# Designing a minibinder against Trm112

The target is the multifunctional methyltransferase subunit Trm112.

Target sequence: MKLVTANFLTCAVKGCKTSSASFPLHFQDAELELEELDFQPEFIRNIIPRVDWDGLRVTANELGFSNLPEKKPEGEALNDEQTLKDLHRLLLETHVIEGKLVCGNCGHEYLIKEGIANFLLPSHLGLGLPDRIYIVAC

Starting binder sequence: QSAESALIAALQRFLNSEEDPYPTIEIRARPGESISSFVFAVLELVILYILGRRPDSDFEIEIEQIDDHKVVIRIYRKR

The two are predicted to dock like this:
């Protein structure tokens, strides 16, 4: 699971959609693997405006990356190659291969195994409809 | 045609068309794949593909499991 993906996920359990505590989902027992990818600076420039930076600082800190600046890089900062490379490594090359994502509102645990997170819910935990996943993008 | 290729083609049509604000994409998991692994792979692909190509659009993605081997993806364009 790439770290960037977690920044766009909220808990789908009943009652969590209306709670501010349903985002971000929190990492526990996480094991990381860094995967080198071809550098994609334009992708990073495009995605940074949509990232919830406060949520990213929380989840990144849970993974051991505690030095993120308080304010999101913007404007000329997104023309700096080293800034883009650091974000690319954090967002795209940082993989959680084992562990869990835990909702801060209901405590539901989304297990991660072999880099794959299980976001499907049994129907009795969902919104009274078939299993679903919500993604919010700015 | 793989499920990934079918999904990318449907996403391209969605992003290039203003006439379909609510595309529904039906995908069947391959034999031997777990449904949860397939759903996650699709979810991550959709997030990365859309955000990389439409940074100025608001949308929601719902994934609904229809049966043990079939999911439906709904993409909602916010106005």
């Amino acid at each position: 699971m790439k770290l960037v993906t977690a920044n766009f996920l909220t808990c789908a359990v009943k009652g969590c959609k209306t709670s501010s505590a349903s985002f971000p989902l929190h990492f526990q027992d996480a094991e990381l693997e860094l995967e080198e990818l071809d550098f994609q600076p334009e992708f990073i420039r495009n995605i940074i405006p949509r990232v919830d930076w406060d949520g990213l600082r929380v989840t990144a800190n849970e993974l051991g990356f505690s030095n993120l600046p308080e304010k999101k890089p913007e404007g000329e900062a997104l023309n700096d190659e080293q800034t883009l490379k650091d974000l690319h490594r954090l967002l795209l090359e940082t993989h959680v291969i084992e562990g869990k994502l835990v909702c801060g509102n209901c405590g539901h645990e989304y297990l991660i195994k072999e880099g794959i997170a299980n976001f499907l819910l049994p129907s009795h935990l969902g919104l009274g409809l078939p299993d679903r996943i919500y993604i919010v993008a700015c | 045609q793989s499920a990934e290729s079918a999904l990318i083609a449907a996403l391209q049509r969605f992003l290039n068309s203003e006439e379909d604000p609510y595309p529904t994409i039906e995908i069947r998991a391959r034999p031997g794949e777990s449904i949860s692994s397939f759903v996650f792979a699709v979810l991550e692909l959709v997030i990365l593909y859309i955000l990389g190509r439409r940074p100025d659009s608001d949308f929601e993605i719902e994934i609904e499991q229809i049966d043990d081997h079939k999911v439906v993806i709904r993409i909602y364009r916010k106005r």

All structures and binding outcomes here are computed predictions, not experimental measurements.

## 1. What does S36P+S37A+L48M do to the starting binder?

It is predicted to strengthen binding. All three substitutions lie in the binder's second helix. P36 keeps serine's contact with target N118 and also reaches L120, while A37 stays against target I116. The flexible M48 still meets target F43 but trades K2 for V4. Elsewhere, binder E62 loses its salt bridge to target R132.

Added nonpolar contact may explain the gain, though no single substitution can take the credit. This variant becomes the baseline.

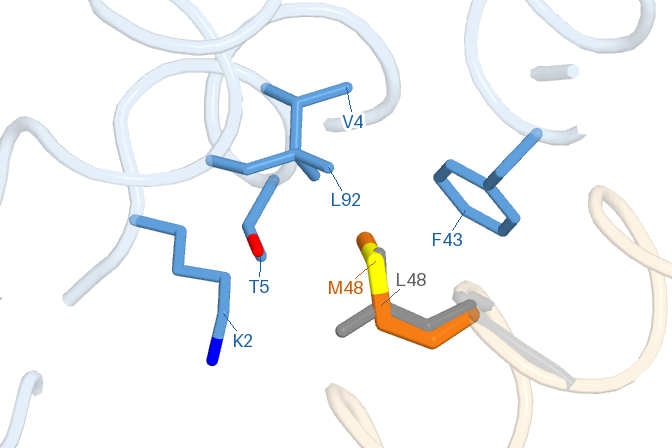
L48M is shown near target K2, V4, T5, F43 and L92, with the old side chain gray, the new one orange and target residues blue. Throughout, dashed lines are the polar contacts of just the one model drawn; some don't hold up in repeat predictions, and the text doesn't count them.

## 2. How does F40Q compare with the baseline?

Predicted affinity is about the same. In the second helix, F40 lies against target M1, I116, A117 and F119. Glutamine retains M1 and I116, gives up F119 and hydrogen bonds to the target backbone at G115 and A117. These polar bonds may compensate for losing the ring. The baseline keeps F40.

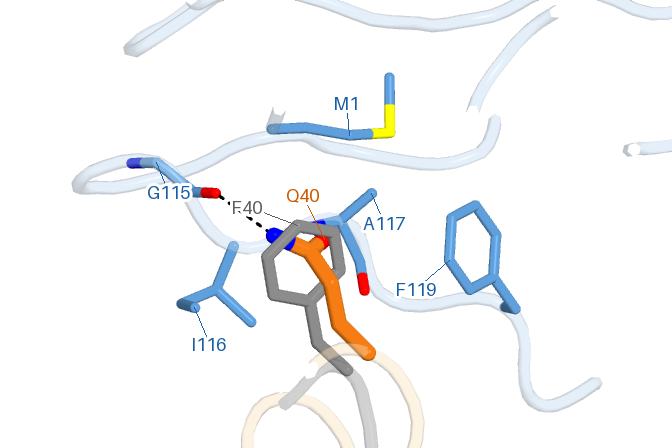
F40Q is shown among target M1, G115, I116, A117 and F119.

## 3. What is the effect of E44Q+D56V?

The predicted effect is negative. Binder E44, in the second helix, hydrogen bonds to target T5 and the backbone of K2, whereas Q44 only grazes them. Position 56, in the following loop, has little contact with target R50 before or after.

A charged carboxylate may accept those bonds better than a neutral amide, but D56V also removes a negative charge near an arginine and could contribute. Neither substitution is kept.

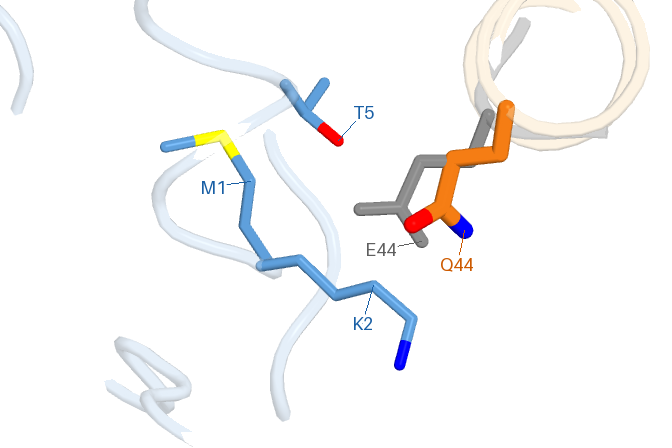
E44Q appears beside target M1, K2 and T5.

## 4. What happens with F40L?

Predicted binding is essentially unchanged. Leucine holds on to target M1 and I116 but lacks the ring's contacts with A117 and F119. Meanwhile, binder E44 gains a salt bridge to target K2, and binder I47 reaches target V4 and T5. Such adjustments may offset the smaller side chain. The baseline stands.

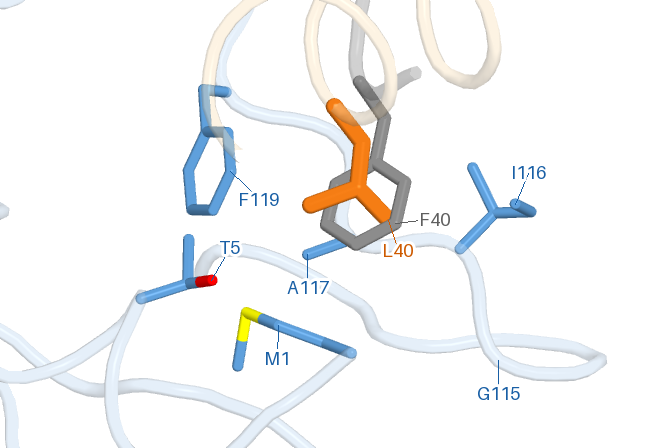
F40L is drawn with target M1, T5, G115, I116, A117 and F119.

## 5. How does F40M+L43S+S57Y fare?

By the model, it is about as likely to bind as the baseline. M40 reaches the same target residues as phenylalanine. One helical turn along, S43 loses leucine's contacts with target F119 and V136 and only skims I135. In the loop, Y57 preserves the backbone hydrogen bond to target R50.

Binder F59 gains a backbone hydrogen bond with target A137, so gains and losses may cancel. None of the substitutions is carried forward.

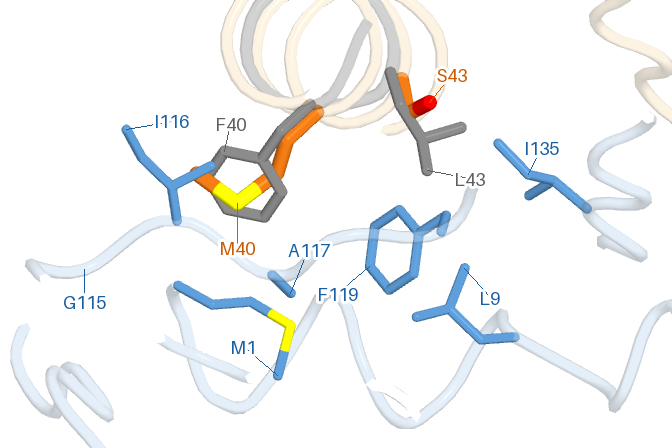
F40M+L43S is shown with target M1, L9, G115, I116, A117, F119 and I135.

## 6. What does S57V do?

Predicted affinity is far higher. Loop residue S57 makes a backbone hydrogen bond to target R50, while V57 only brushes that arginine, and binder R54 also loses its bond to it. The binder's second strand, however, gains contacts: F59 meets target A137, and I61 and I63 form backbone-to-backbone hydrogen bonds with target I135 and I133, respectively.

Valine is branched near the backbone and favors extended conformations, so it may help line up the adjoining strand with the target's. S57V joins the baseline.

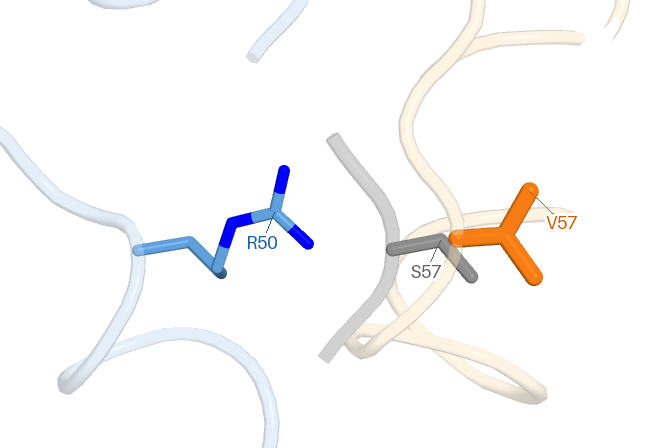
S57V appears next to target R50.

## 7. Does I61V change the prediction?

The predicted effect is neutral. In the second strand, I61 pairs through its backbone with target I135, while the shorter V61 makes only marginal contact there. That particular hydrogen bond therefore seems dispensable, and is unlikely to explain the benefit of S57V by itself. I61 stays.

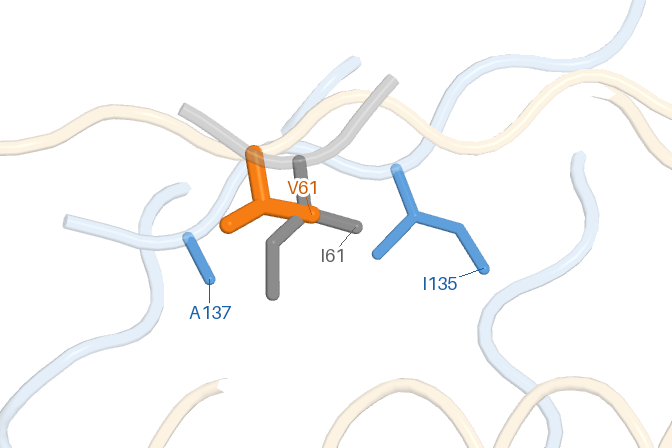
I61V is drawn beside target I135 and A137.

## 8. What comes of F40Q+R53K+D58P?

Predicted affinity hardly moves. Q40 again exchanges ring contacts for hydrogen bonds to the backbone of target G115 and A117. Position 53, at the end of the helix, has no stable target contact as either residue. At the start of the second strand, P58 gives up aspartate's salt bridge to target R50.

New contacts from binder M48 to target L92 and binder Q65 to target L120 may balance that loss. The baseline is unchanged.

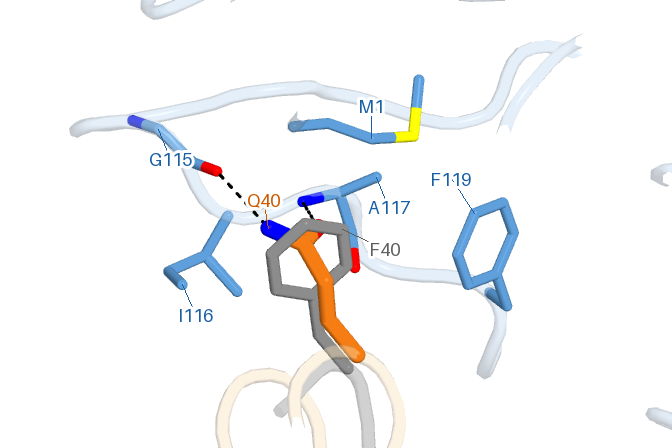
F40Q is shown with target M1, G115, I116, A117 and F119.

## 9. How does L51H+G52F compare?

It is predicted to bind worse. Near the end of the second helix, H51 touches the same target residues as leucine: F8, I47 and R50. F52 keeps glycine's backbone hydrogen bond to target N46 and adds packing against F43 and N46. Binder E44 loses its packing against target K2.

Histidine may be too polar beside target F8 and I47, or the new phenyl ring may crowd the helix end. The variant cannot separate these possibilities and is set aside.

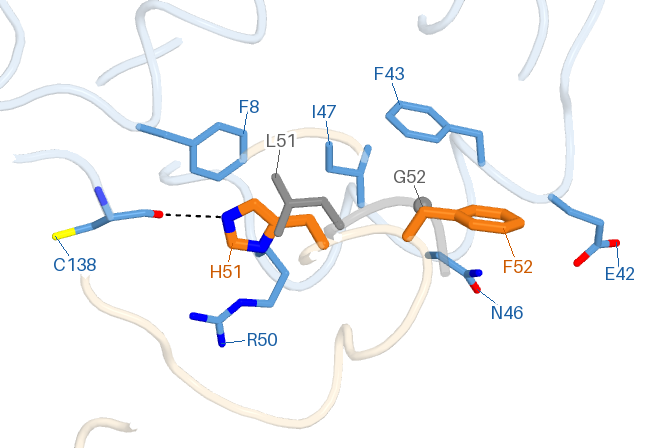
L51H+G52F is drawn with target residues including F8, F43, N46, I47 and R50.

## 10. What is the effect of R54L?

It is predicted to weaken binding. Loop residue R54 has no lasting target contact in the baseline, while L54 gains a backbone hydrogen bond to target R50. The contacts do not explain the decline. R54 is retained.

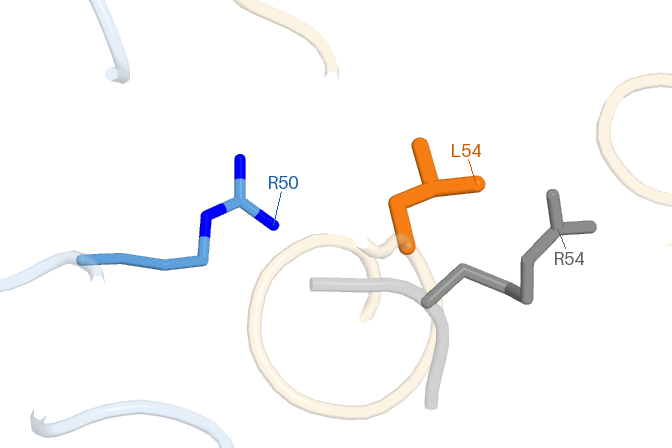
R54L appears beside target R50.

## 11. What happens with P55M?

Predicted affinity is lower. In the loop, P55 rests against target N46 and hydrogen bonds through its backbone to target R50. Methionine keeps the bond but loses the N46 contact. Proline's ring probably provides both a close fit and a restraint on the loop, which a flexible side chain cannot match. P55 stays.

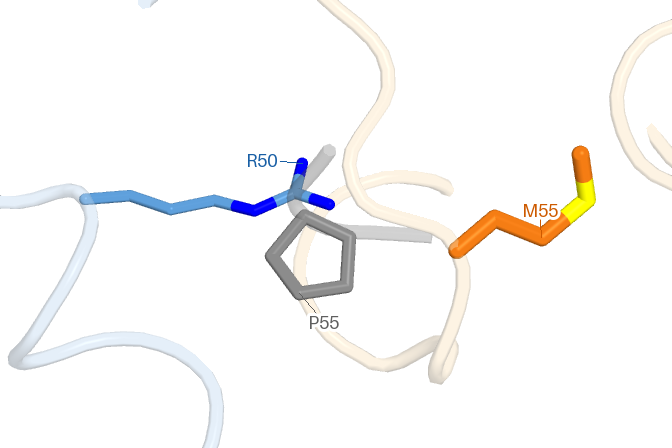
P55M is shown near target R50, with the old binder superimposed on the new pose.

## 12. How does I35S+P36N+L43E fare?

By the model, it is far less likely to bind, and the binder sits differently on the target. At the start of the second helix, I35 and P36 cover target L120, with P36 also meeting N118. Neither S35 nor N36 holds a stable contact. E43 touches target L9 in place of leucine's partners, F119 and I135.

Polar side chains probably suit this hydrophobic surface poorly, and burying a charge is costly, but the three effects cannot be separated. The variant is dropped.

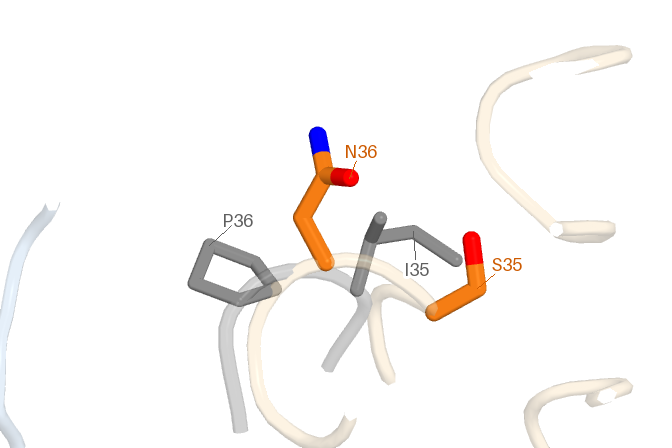
I35S+P36N is shown with the old binder superimposed on the new pose and no target residue near enough to draw.

## 13. What does I47V+V57Q+E62Y do?

The predicted effect is strongly negative. In the helix, V47 keeps target F8 but trades A137 for V4. In the loop, Q57 forms a backbone hydrogen bond to target R50. In the strand, Y62 loses glutamate's salt bridge to target R132 and its hydrogen bond to Y134. Binder F59 also leaves target A137.

Removing the valine that helped in variant 6 is a plausible cause, although the other substitutions may share the blame. None is kept.

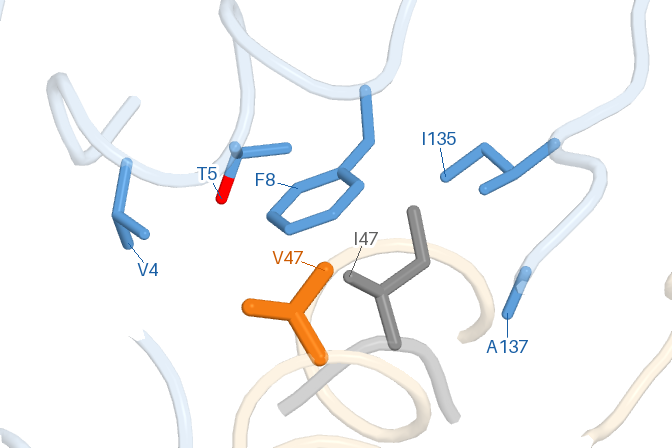
I47V is drawn among target V4, T5, F8, I135 and A137.

## 14. What comes of I35L+E62A?

This variant is predicted to bind better. In the helix, L35 touches target L120 more lightly than isoleucine does. In the strand, A62 gives up the salt bridge to target R132 and the hydrogen bond to Y134, only skimming I133 and Y134. Binder E64 also loses contact with target R132.

These losses do not account for the gain, and neither substitution is tested alone. Both enter the baseline.

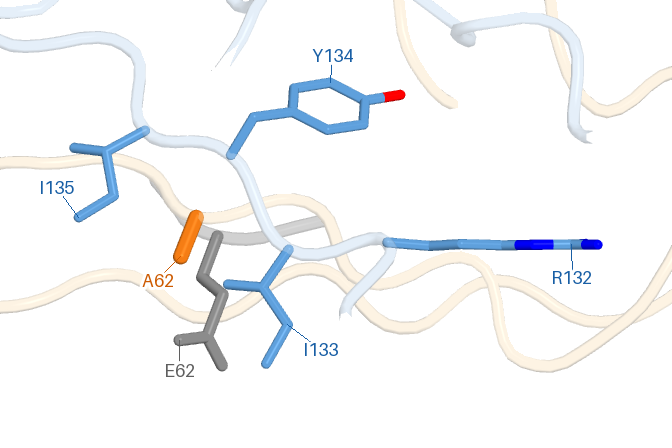
E62A appears with target R132, I133, Y134 and I135.

## 15. How does F40Q+I61V+Q65A compare?

Predicted affinity is lower. Q40 loses target F119 and bonds to the backbone of G115 and A117. The strand positions make only faint contacts before and after: 61 shifts from target Y134 and I135 to I135 and V136, and 65 from target L120 and L121 to L120 and D131. Binder G52 loses its backbone hydrogen bond to target N46, which may contribute. The baseline stands.

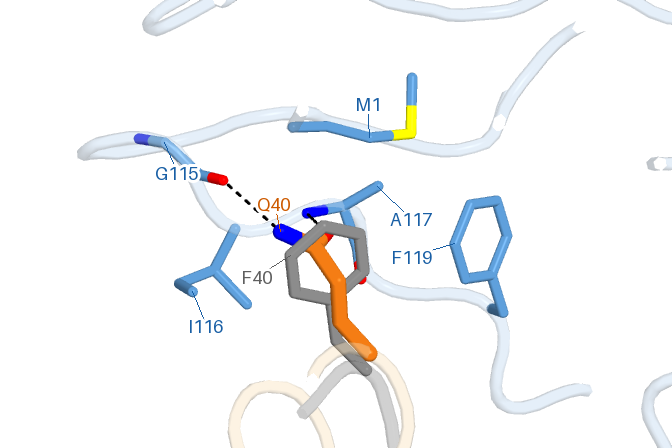
F40Q is drawn beside target M1, G115, I116, A117 and F119.

## 16. What does F40Q alone do to this baseline?

It is predicted to weaken binding. Glutamine again gives up target F119 for backbone bonds to G115 and A117, while binder M48 shifts from target V4 to L92. F40Q could therefore be enough to explain variant 15.

The same substitution is neutral in variant 2, so its cost appears to depend on the rest of the binder, in a way its own contacts do not reveal. F40 is kept.

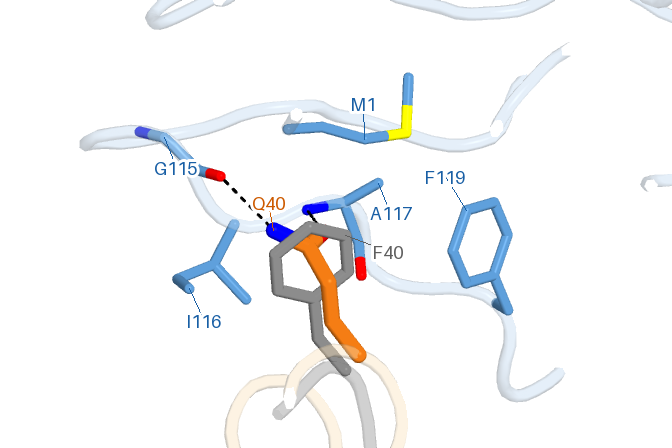
F40Q appears among target M1, G115, I116, A117 and F119.

## What does this target want from a binder?

The best design overall is variant 14, which carries I35L+S36P+S37A+L48M+S57V+E62A. It is predicted to bind far better than the starting binder, and its interface is modelled with confidence.

Final binder sequence: QSAESALIAALQRFLNSEEDPYPTIEIRARPGESLPAFVFAVLELVIMYILGRRPDVDFEIAIEQIDDHKVVIRIYRKR

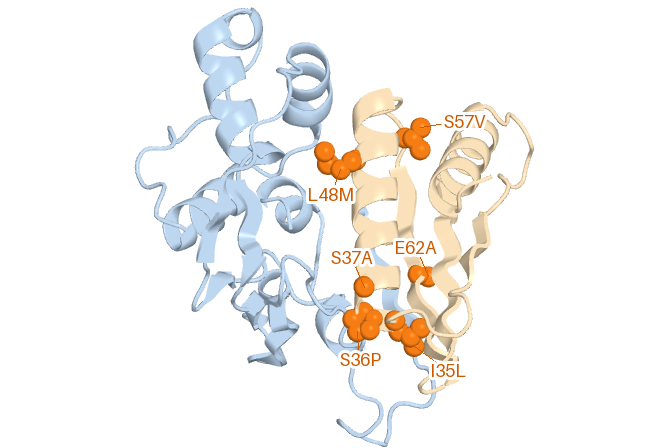
The final complex shows the target in pale blue, the binder in pale orange and side chains that differ from the start as orange spheres.

The predictions favor a largely nonpolar face on the binder's second helix. P36 meets target N118 and L120; F40 covers target M1, I116, A117 and F119; and L43 also meets F119. Binder I47 and L51 lie against target F8, and M48 reaches target K2, V4 and F43. Phenylalanine is the safest choice at 40, although leucine, and methionine in combination, are tolerated on an earlier baseline. Within this face, glutamate at 44 supplies hydrogen bonds to target K2 and T5.

From the helix end onward, the predictions appear to favor residues that shape the backbone: proline at 55 and above all valine at 57, the clearest single gain. In the final design both hydrogen bond through their backbones to target R50, while binder G52 bonds to target N46. Salt bridges seem less important: the one from binder D58 to target R50 is lost in a neutral variant, and a small alanine serves at 62.

The predictions argue against R54L, P55M and, in the final setting, F40Q. They also disfavor E44Q+D56V, L51H+G52F and especially I35S+P36N+L43E and I47V+V57Q+E62Y, which are judged only as combinations.